Q: What is the target, and where is the site?

A: It is an ACT domain-containing protein from Bacillaceae. The site spans a strand near its N-terminus, an acidic loop and a helix.

Q: The target sequence is: MGSACLNFNIRTQFTFTVSDRDLSRILNGLAEESVNINGYFQTLAGKTFNFVRMVVGTSEEERERDIRAVRKVMKHIGVRYKENQVIQLLDSISGVPGQINAIFDTLWCKMQVRAVYLGEDSTIYLDVSNIGYAIRLLSEENPPRCLDV

The starting nanobody is: QVQLVESGGGLVQAGDSLRLACAASGILSGLQQIGWFRQAPGKEREYIARIITAVDLEYYADSVKGRYTISRDNAKNTAYLQMNSLKPEDTANYYCAANRHIRARVGSENYDYWGQGTQVTVSS

The predicted pose of the binder on its target:
């Protein structure tokens, strides 16, 4: 179980909690701005709101124009949101089944893993408390596993 | 297209310090990783250090850890390698390199763009 991910990017994640109506307005606004959504996670927050994590752009890169478009749409609607940096794990040449369990079991005893979710083109997004340490560990061929400690 | 040009090499004495610069032209905002390598005559190109540009995280090879510092200045489109406590075995041609992605492996084959190198010679 060496490194599951040979290539990474750092991406901007937007997080927000919104009503169904405001979520529809956000998604329509992004479509009107020709902004692609690459990573997307949506779940209920309580009974009537949606908690969302979102990464925009292509699988290859984050474009400043897309980031500005998200900020514009959110401001126009009046939605409160947060931005933070997340790790995007790109497919390696030797793709490995069970990548999520290897990633999680490398990190959970060493830092807070806030989220793990899939993006387009088999990418994986990680929201963690220590990006530098996470990149170092995930770059090792045989990083120590949390269950083995 | 990205072009990288190193500068700041020269002849110094053991124990001296030297600062190398790597000037980039073209689209710099798409580069996620900048690294430094060196190559002594008759040897393989050796990884020295890298910086993850979005978060300014620095990584170093054991051979230079504690003596070298990598940094960057986005306003000048320039990366730097500060080399302290130089030894004769640090004599080499020094190259900067860059990628659009952060690569888990650090070998020279994992870098997309390269400079032409700048010579550092450390005399005893």
């Amino acid at each position: 179980m060496g490194s599951a991910c040979l290539n990474f990017n750092i991406r901007t994640q937007f997080t927000f909690t919104v009503s169904d109506r405001d979520l529809s307005r956000i998604l329509n606004g992004l479509a009107e701005e020709s902004v692609n959504i690459n990573g997307y996670f949506q779940t209920l927050a309580g009974k009537t709101f949606n908690f969302v994590r979102m990464v925009v752009g292509t699988s290859e890169e984050e474009r400043e124009r897309d980031i500005r478009a998200v900020r514009k749409v959110m401001k126009h609607i009046g939605v409160r949101y947060k931005e933070n940096q997340v790790i995007q794990l790109l497919d390696s040449i030797s793709g490995v089944p069970g990548q999520i369990n290897a990633i999680f079991d490398t990190l959970w005893c060493k830092m807070q893993v806030r989220a793990v979710y899939l993006g387009e083109d088999s990418t994986i997004y990680l929201d963690v408390s220590n990006i530098g340490y996470a990149i170092r560990l995930l770059s090792e061929e045989n990083p120590p596993r949390c269950l083995d400690v | 297209q990205v072009q990288l040009v190193e500068s700041g090499g020269g002849l110094v004495q053991a124990g001296d310090s030297l600062r190398l610069a790597c000037a980039a032209s073209g689209i710099l905002s798409g580069l996620q990783q900048i690294g430094w390598f060196r190559q002594a005559p008759g040897k393989e190109r050796e990884y020295i250090a890298r910086i993850i540009t979005a978060v300014d995280l620095e990584y170093y090879a054991d051979s230079v850890k504690g003596r070298y510092t990598i940094s960057r200045d986005n306003a000048k489109n320039t990366a730097y390698l500060q080399m302290n406590s130089l030894k004769p075995e640090d004599t080499a041609n020094y190259y900067c390199a860059a990628n659009r992605h952060i690569r888990a492996r650090v070998g020279s084959e994992n870098y997309d763009y390269w400079g032409q190198g700048t010579q550092v010679t450390v005399s005893s």

How should I read the results?

A: All structures and binding effects are computed, not measured. Numbering is sequential along each chain, not an antibody scheme. Each round mutates the parent, the best binder so far.

Q: In CDR3, His101 hydrogen-bonds to target Asn9 and rests against Glu60 and Leu90. After His101Ser, is binding more or less avid?

A: Less avid, by prediction, so histidine stays. No reliable pose emerges; serine may be too short to reach those partners.

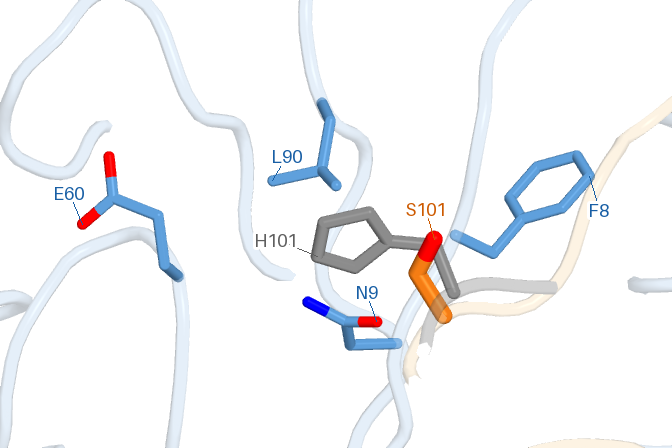
His101Ser, old side chain gray and new orange, with target Phe8, Asn9, Glu60 and Leu90 in blue. In every panel, a dashed line is a polar contact in that particular model; some don't hold up in repeat predictions, and the text doesn't count them.

Q: Gly30 in CDR1 has no lasting contact, and Arg103 in CDR3 hydrogen-bonds to target Asn7. Is it correct that Gly30Arg + Arg103Ser outperforms the parent?

A: Correct; it is predicted to, and becomes the parent. Arg30 forms a salt bridge with target Glu62, while Ser103 grazes target Leu6 and Asn7. Charge pairing plausibly helps, though neither mutation is isolated.

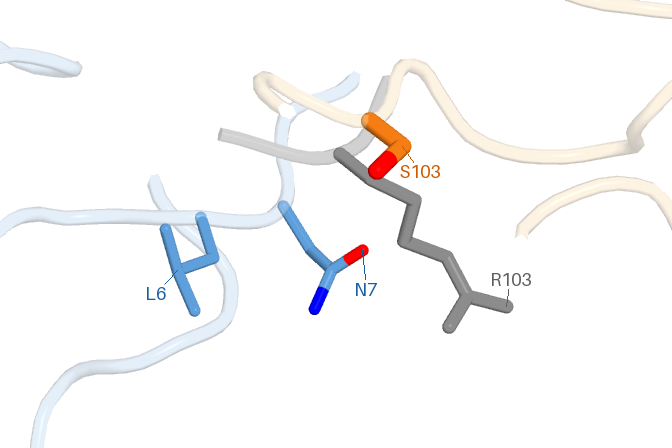
Arg103Ser with target Leu6 and Asn7.

Q: Leu28 and Glu58 lack stable contacts, Arg100 pairs with target Glu61, and Ala104 touches target Ser139 and bonds backbone to backbone with Leu6. Does Leu28Tyr + Glu58Thr + Arg100Lys + Ala104Ser improve binding?

A: Yes, predicted binding goes up, and all four carry forward. Tyr28 makes a backbone bond with target Glu64, Thr58 stays free, Lys100 keeps the salt bridge, and Ser104 adds a hydrogen bond to target Ser139. Binder Arg30 gains bonds to target Ile10, Glu62 and Gln85, though Leu57 leaves target Ile131. The richer polar network may explain the gain.

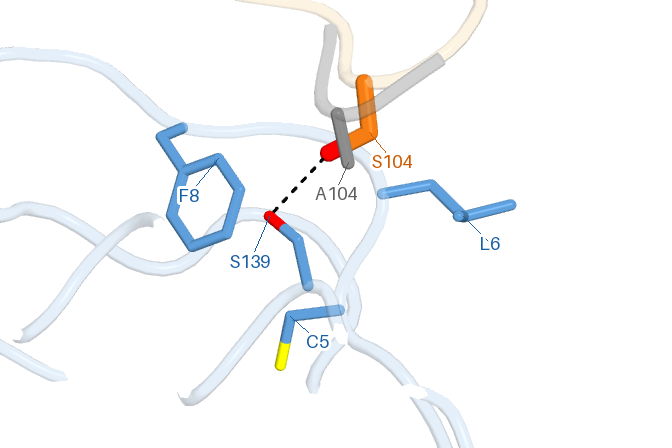
Ala104Ser with target Cys5, Leu6, Phe8 and Ser139.

Q: Arg30 holds that network, while Ile102 lies along target Phe8, Asn9 and Ile10. After Arg30Gln + Ile102Val, is binding more or less avid?

A: Far less avid, the prediction says. Gln30 bonds only to target Glu61, Val102 keeps only target Phe8, and binder Lys100 loses its salt bridge. Both lost charge and reduced hydrophobic surface could contribute.

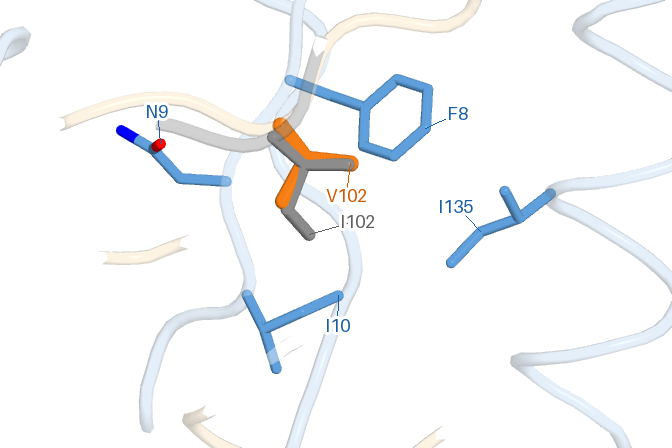
Ile102Val with target Phe8, Asn9, Ile10 and Ile135.

Q: Ser29, Val55, Leu57 and Ile102 touch target Glu61, Ile131, Gly132 and the strand, respectively. Does Ser29Lys + Val55Leu + Leu57Gln + Ile102Tyr outperform the parent?

A: No; it is predicted to underperform badly, with no dependable pose. Tyrosine might crowd the strand, but the blame cannot be apportioned.

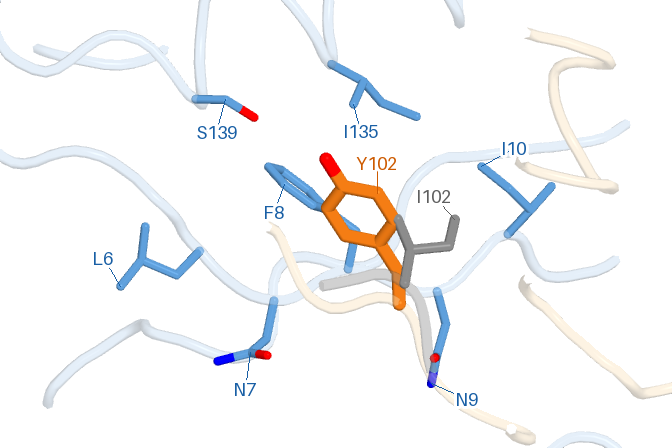
Ile102Tyr, overlaid on the parent's pose, with target Phe8, Asn9, Ile10 and Ile135.

Q: Does Val55Phe + Lys100Asn + His101Asn + Ile102Leu help? The old residues meet target Ile131, Glu61, Asn9 and Phe8, respectively.

A: No, computed binding is much worse, and the pose is uncertain. Removing the charge facing target Glu61 is one possible cause among several.

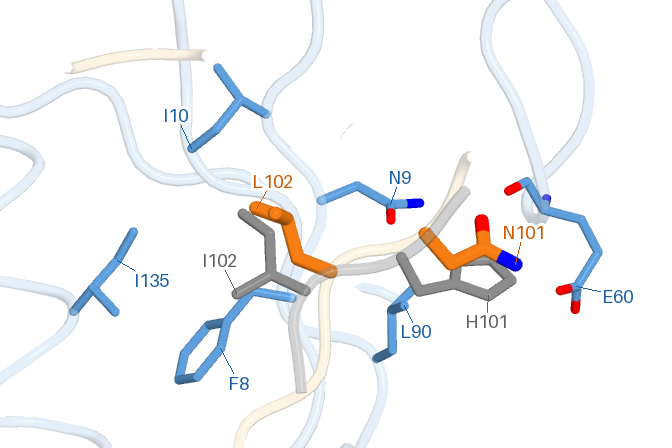
Ile102Leu + His101Asn, overlaid on the parent's pose, with target Phe8, Asn9, Ile10 and Glu60.

Q: Ser29 and Arg30 contact the acidic loop; Ile102 and Ser104 pair with the target's backbone. After Ser29Asp + Arg30His + Ile102Thr + Ser104Leu, is binding more or less avid?

A: Far less avid in the model, with no trustworthy placement. Among other possibilities, adding an acid and removing arginine may repel the loop.

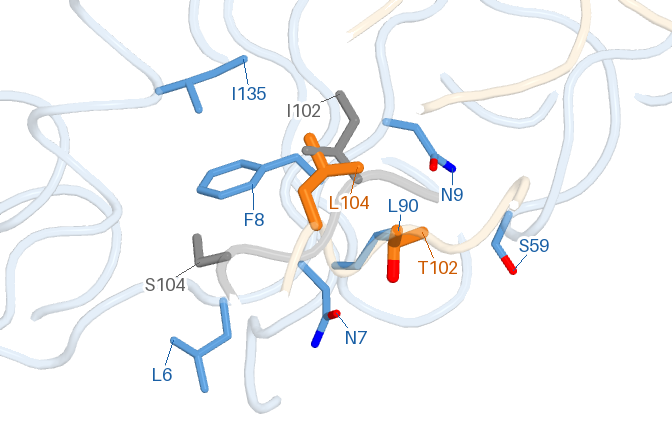
Ile102Thr + Ser104Leu, overlaid on the parent's pose, with target Leu6, Asn7, Phe8 and Asn9.

Q: Ser104 bonds to target Leu6 and Ser139. Is it correct that Ser104Ile alone outperforms the parent?

A: Incorrect; it is predicted to underperform. Ile104 leans on target Ser139 but loses both hydrogen bonds. Its branched bulk probably displaces the backbone.

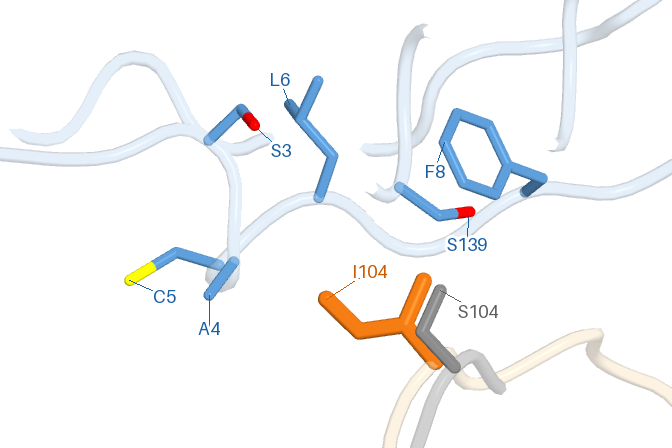
Ser104Ile with target Cys5, Leu6, Phe8 and Ser139.

Q: Leu57 sits against target Gly132, and Arg105 brushes target Leu6. Does Leu57Gly + Arg105Lys improve binding?

A: No, modelled binding is worse. Gly57 loses contact, while Lys105 touches target Cys5 and forms a salt bridge with Glu141. Binder Tyr28 and Arg30 lose hydrogen bonds, so the losses seem to outweigh the gains.

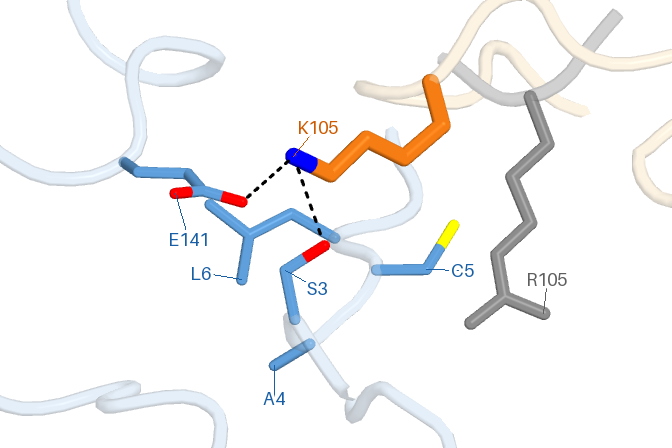
Arg105Lys with target Cys5, Leu6 and Glu141.

Q: Ile27 in CDR1 has no persistent target contact. After Ile27Leu, is binding more or less avid?

A: Less avid, as computed. Leucine has none either, so direct contacts cannot explain it. Neighbouring Tyr28 and Arg30 lose backbone bonds to target Glu64 and Glu62, suggesting a shift in CDR1.

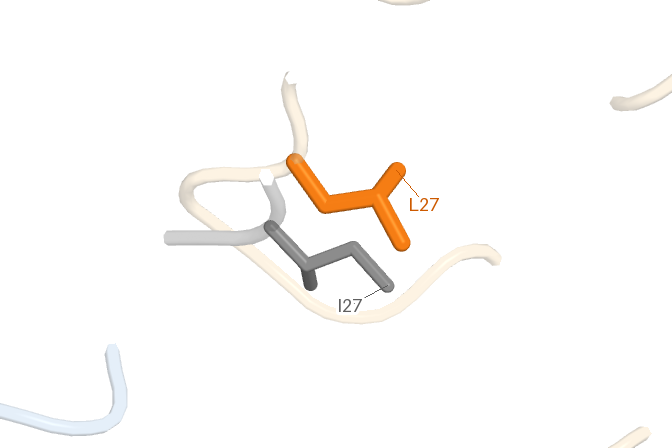
Ile27Leu, with no target residue near enough to draw.

Q: Ser29 hydrogen-bonds to target Glu61, and Val55 touches target Ile131. Does Ser29Thr + Val55Phe outperform the parent?

A: No; it falls far behind in prediction, without a convincing pose. Either larger side chain might fit poorly.

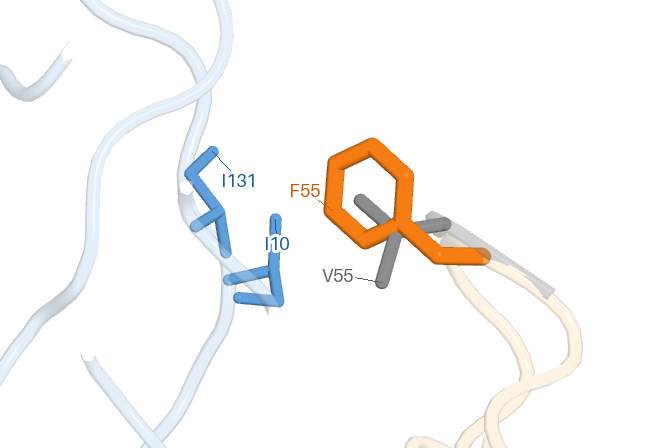
Val55Phe with target Ile10 and Ile131.

Q: Ile102 bonds to the backbone of target Phe8 and covers Phe8 through Ile10. Does Ile102Glu improve binding?

A: No, expected binding drops sharply, and no clear pose remains. Burying a charge against this largely hydrophobic patch is probably costly.

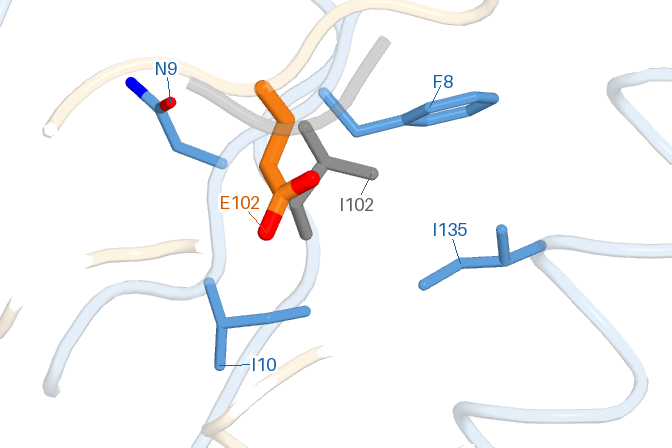
Ile102Glu, overlaid on the parent's pose, with target Phe8, Asn9, Ile10 and Ile135.

Q: Ile27 lacks a partner, Leu57 meets target Gly132, Ile102 covers the strand, and Arg105 skims target Leu6. After Ile27Val + Leu57Tyr + Ile102Leu + Arg105Leu, is binding more or less avid?

A: Far less avid, by prediction. Side-chain shape at binder position 102 may matter, but with four mutations and no reliable pose, the cause stays open.

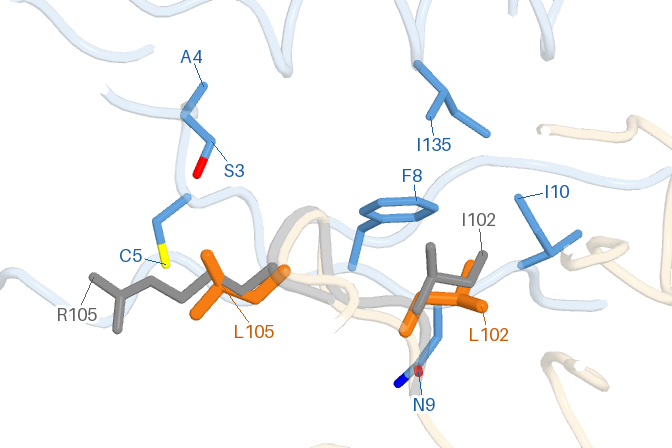
Ile102Leu + Arg105Leu with target Cys5, Phe8, Asn9 and Ile10.

Q: Gln32 in CDR1 lies against target Asn9 and Ile10, bonding to the latter's backbone. Is it correct that Gln32Asn outperforms the parent?

A: Incorrect; it greatly underperforms in the model and cannot be placed with confidence. The same amide on a chain one carbon shorter probably cannot reach.

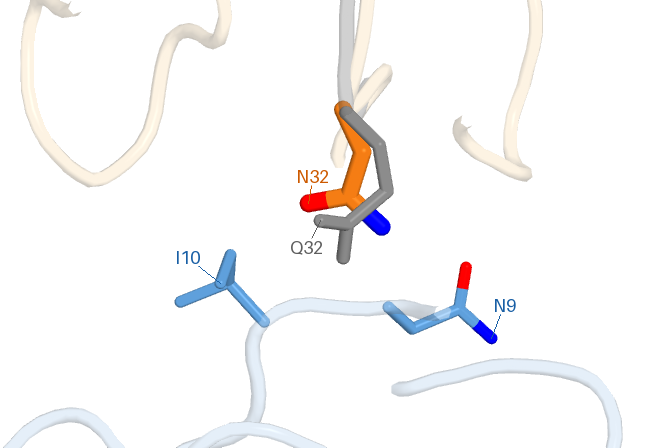
Gln32Asn with target Asn9 and Ile10.

Q: Does Ser104Arg, replacing the serine that bonds to target Leu6 and Ser139, improve binding?

A: No, predicted binding is much worse. Arg104 adds bonds to target Ser3 and Cys5 but only rests against Ser139, and binder Tyr28, Arg30 and Gln32 each lose a contact. Accommodating arginine may pull CDR1 out of place.

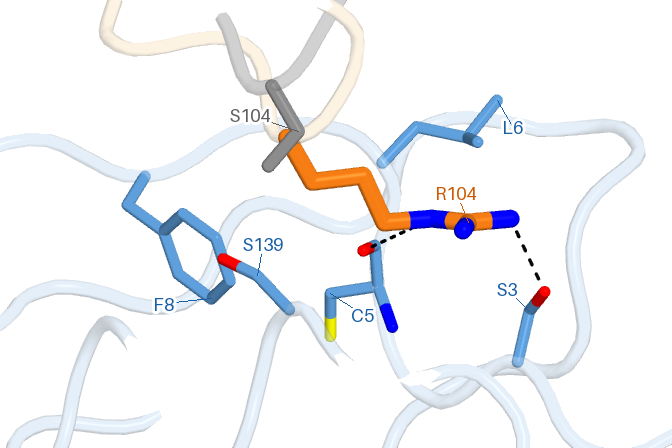
Ser104Arg with target Ser3, Cys5, Leu6 and Ser139.

Q: Gln32, His101 and Ser104 bond to target Ile10, Asn9 and Ser139, respectively; Ile52 grazes target Ile10 and Ile135. After Gln32Phe + Ile52Val + His101Met + Ser104Tyr, is binding more or less avid?

A: Far less avid, as modelled, with the pose unresolved. Replacing three hydrogen-bonding side chains with bulkier or greasier ones likely spoils the fit.

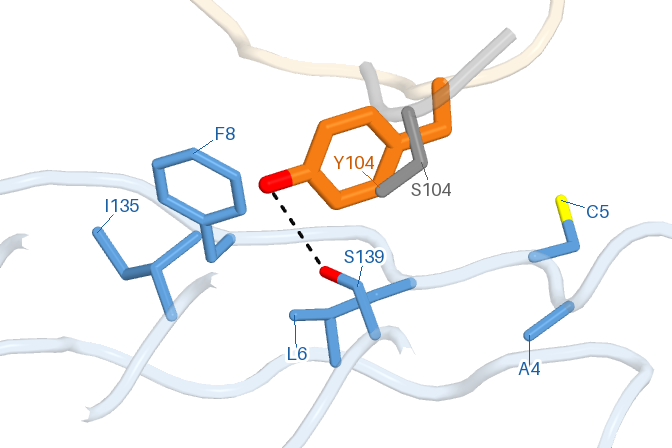
Ser104Tyr with target Leu6, Phe8, Ile135 and Ser139.

Q: His101 still bonds to target Asn9 and touches Glu60 and Leu90. Is it correct that His101Asn alone outperforms the parent?

A: Correct, by a large predicted margin, and it is kept. Asn101 retains the bond to target Asn9 and adds one to the backbone of Glu60. Binder Ile52, Val55 and Ser103 gain contacts, though Ile102 leaves target Ile10. The amide seems to bridge strand and loop where serine falls short. Its companion mutations presumably masked this benefit earlier.

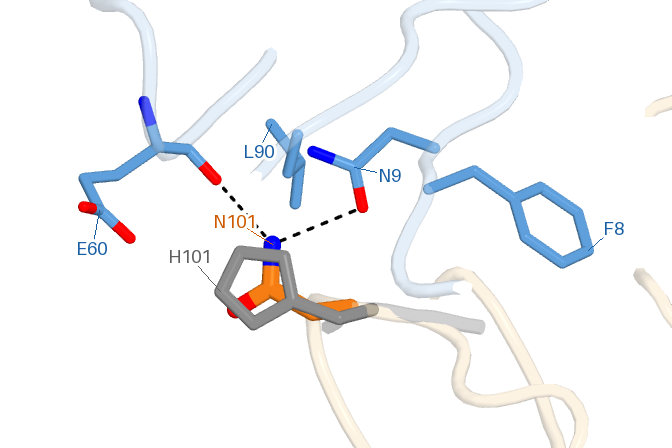
His101Asn with target Phe8, Asn9, Glu60 and Leu90.

Q: Which design is best overall?

A: The one carrying Leu28Tyr + Gly30Arg + Glu58Thr + Arg100Lys + His101Asn + Arg103Ser + Ala104Ser. It is predicted to bind far better than the start, with a confidently modelled interface.

Its sequence is: QVQLVESGGGLVQAGDSLRLACAASGIYSRLQQIGWFRQAPGKEREYIARIITAVDLTYYADSVKGRYTISRDNAKNTAYLQMNSLKPEDTANYYCAANKNISSRVGSENYDYWGQGTQVTVSS

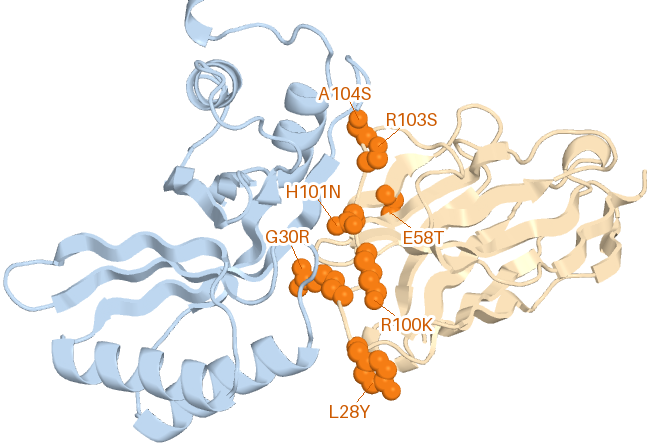
The final complex, target pale blue and binder pale orange, with side chains that differ from the start as orange spheres.

Q: What does this target want from a binder?

A: The predictions favor a CDR3 whose backbone pairs with target Leu6 and Phe8, with asparagine at 101, hydrophobic isoleucine at 102 and a small residue such as serine at 104. They favor positive charges at binder positions 30 and 100, facing target Glu62 and Glu61, although the evidence there comes from combined mutations. Binder position 32 appears to need glutamine's reach to the backbone of target Ile10.

They disfavor serine at 101, an acid at 102, bulk at 104 and a shorter amide at 32. New contacts elsewhere do not appear to repay loosening CDR1's hydrogen bonds to the target.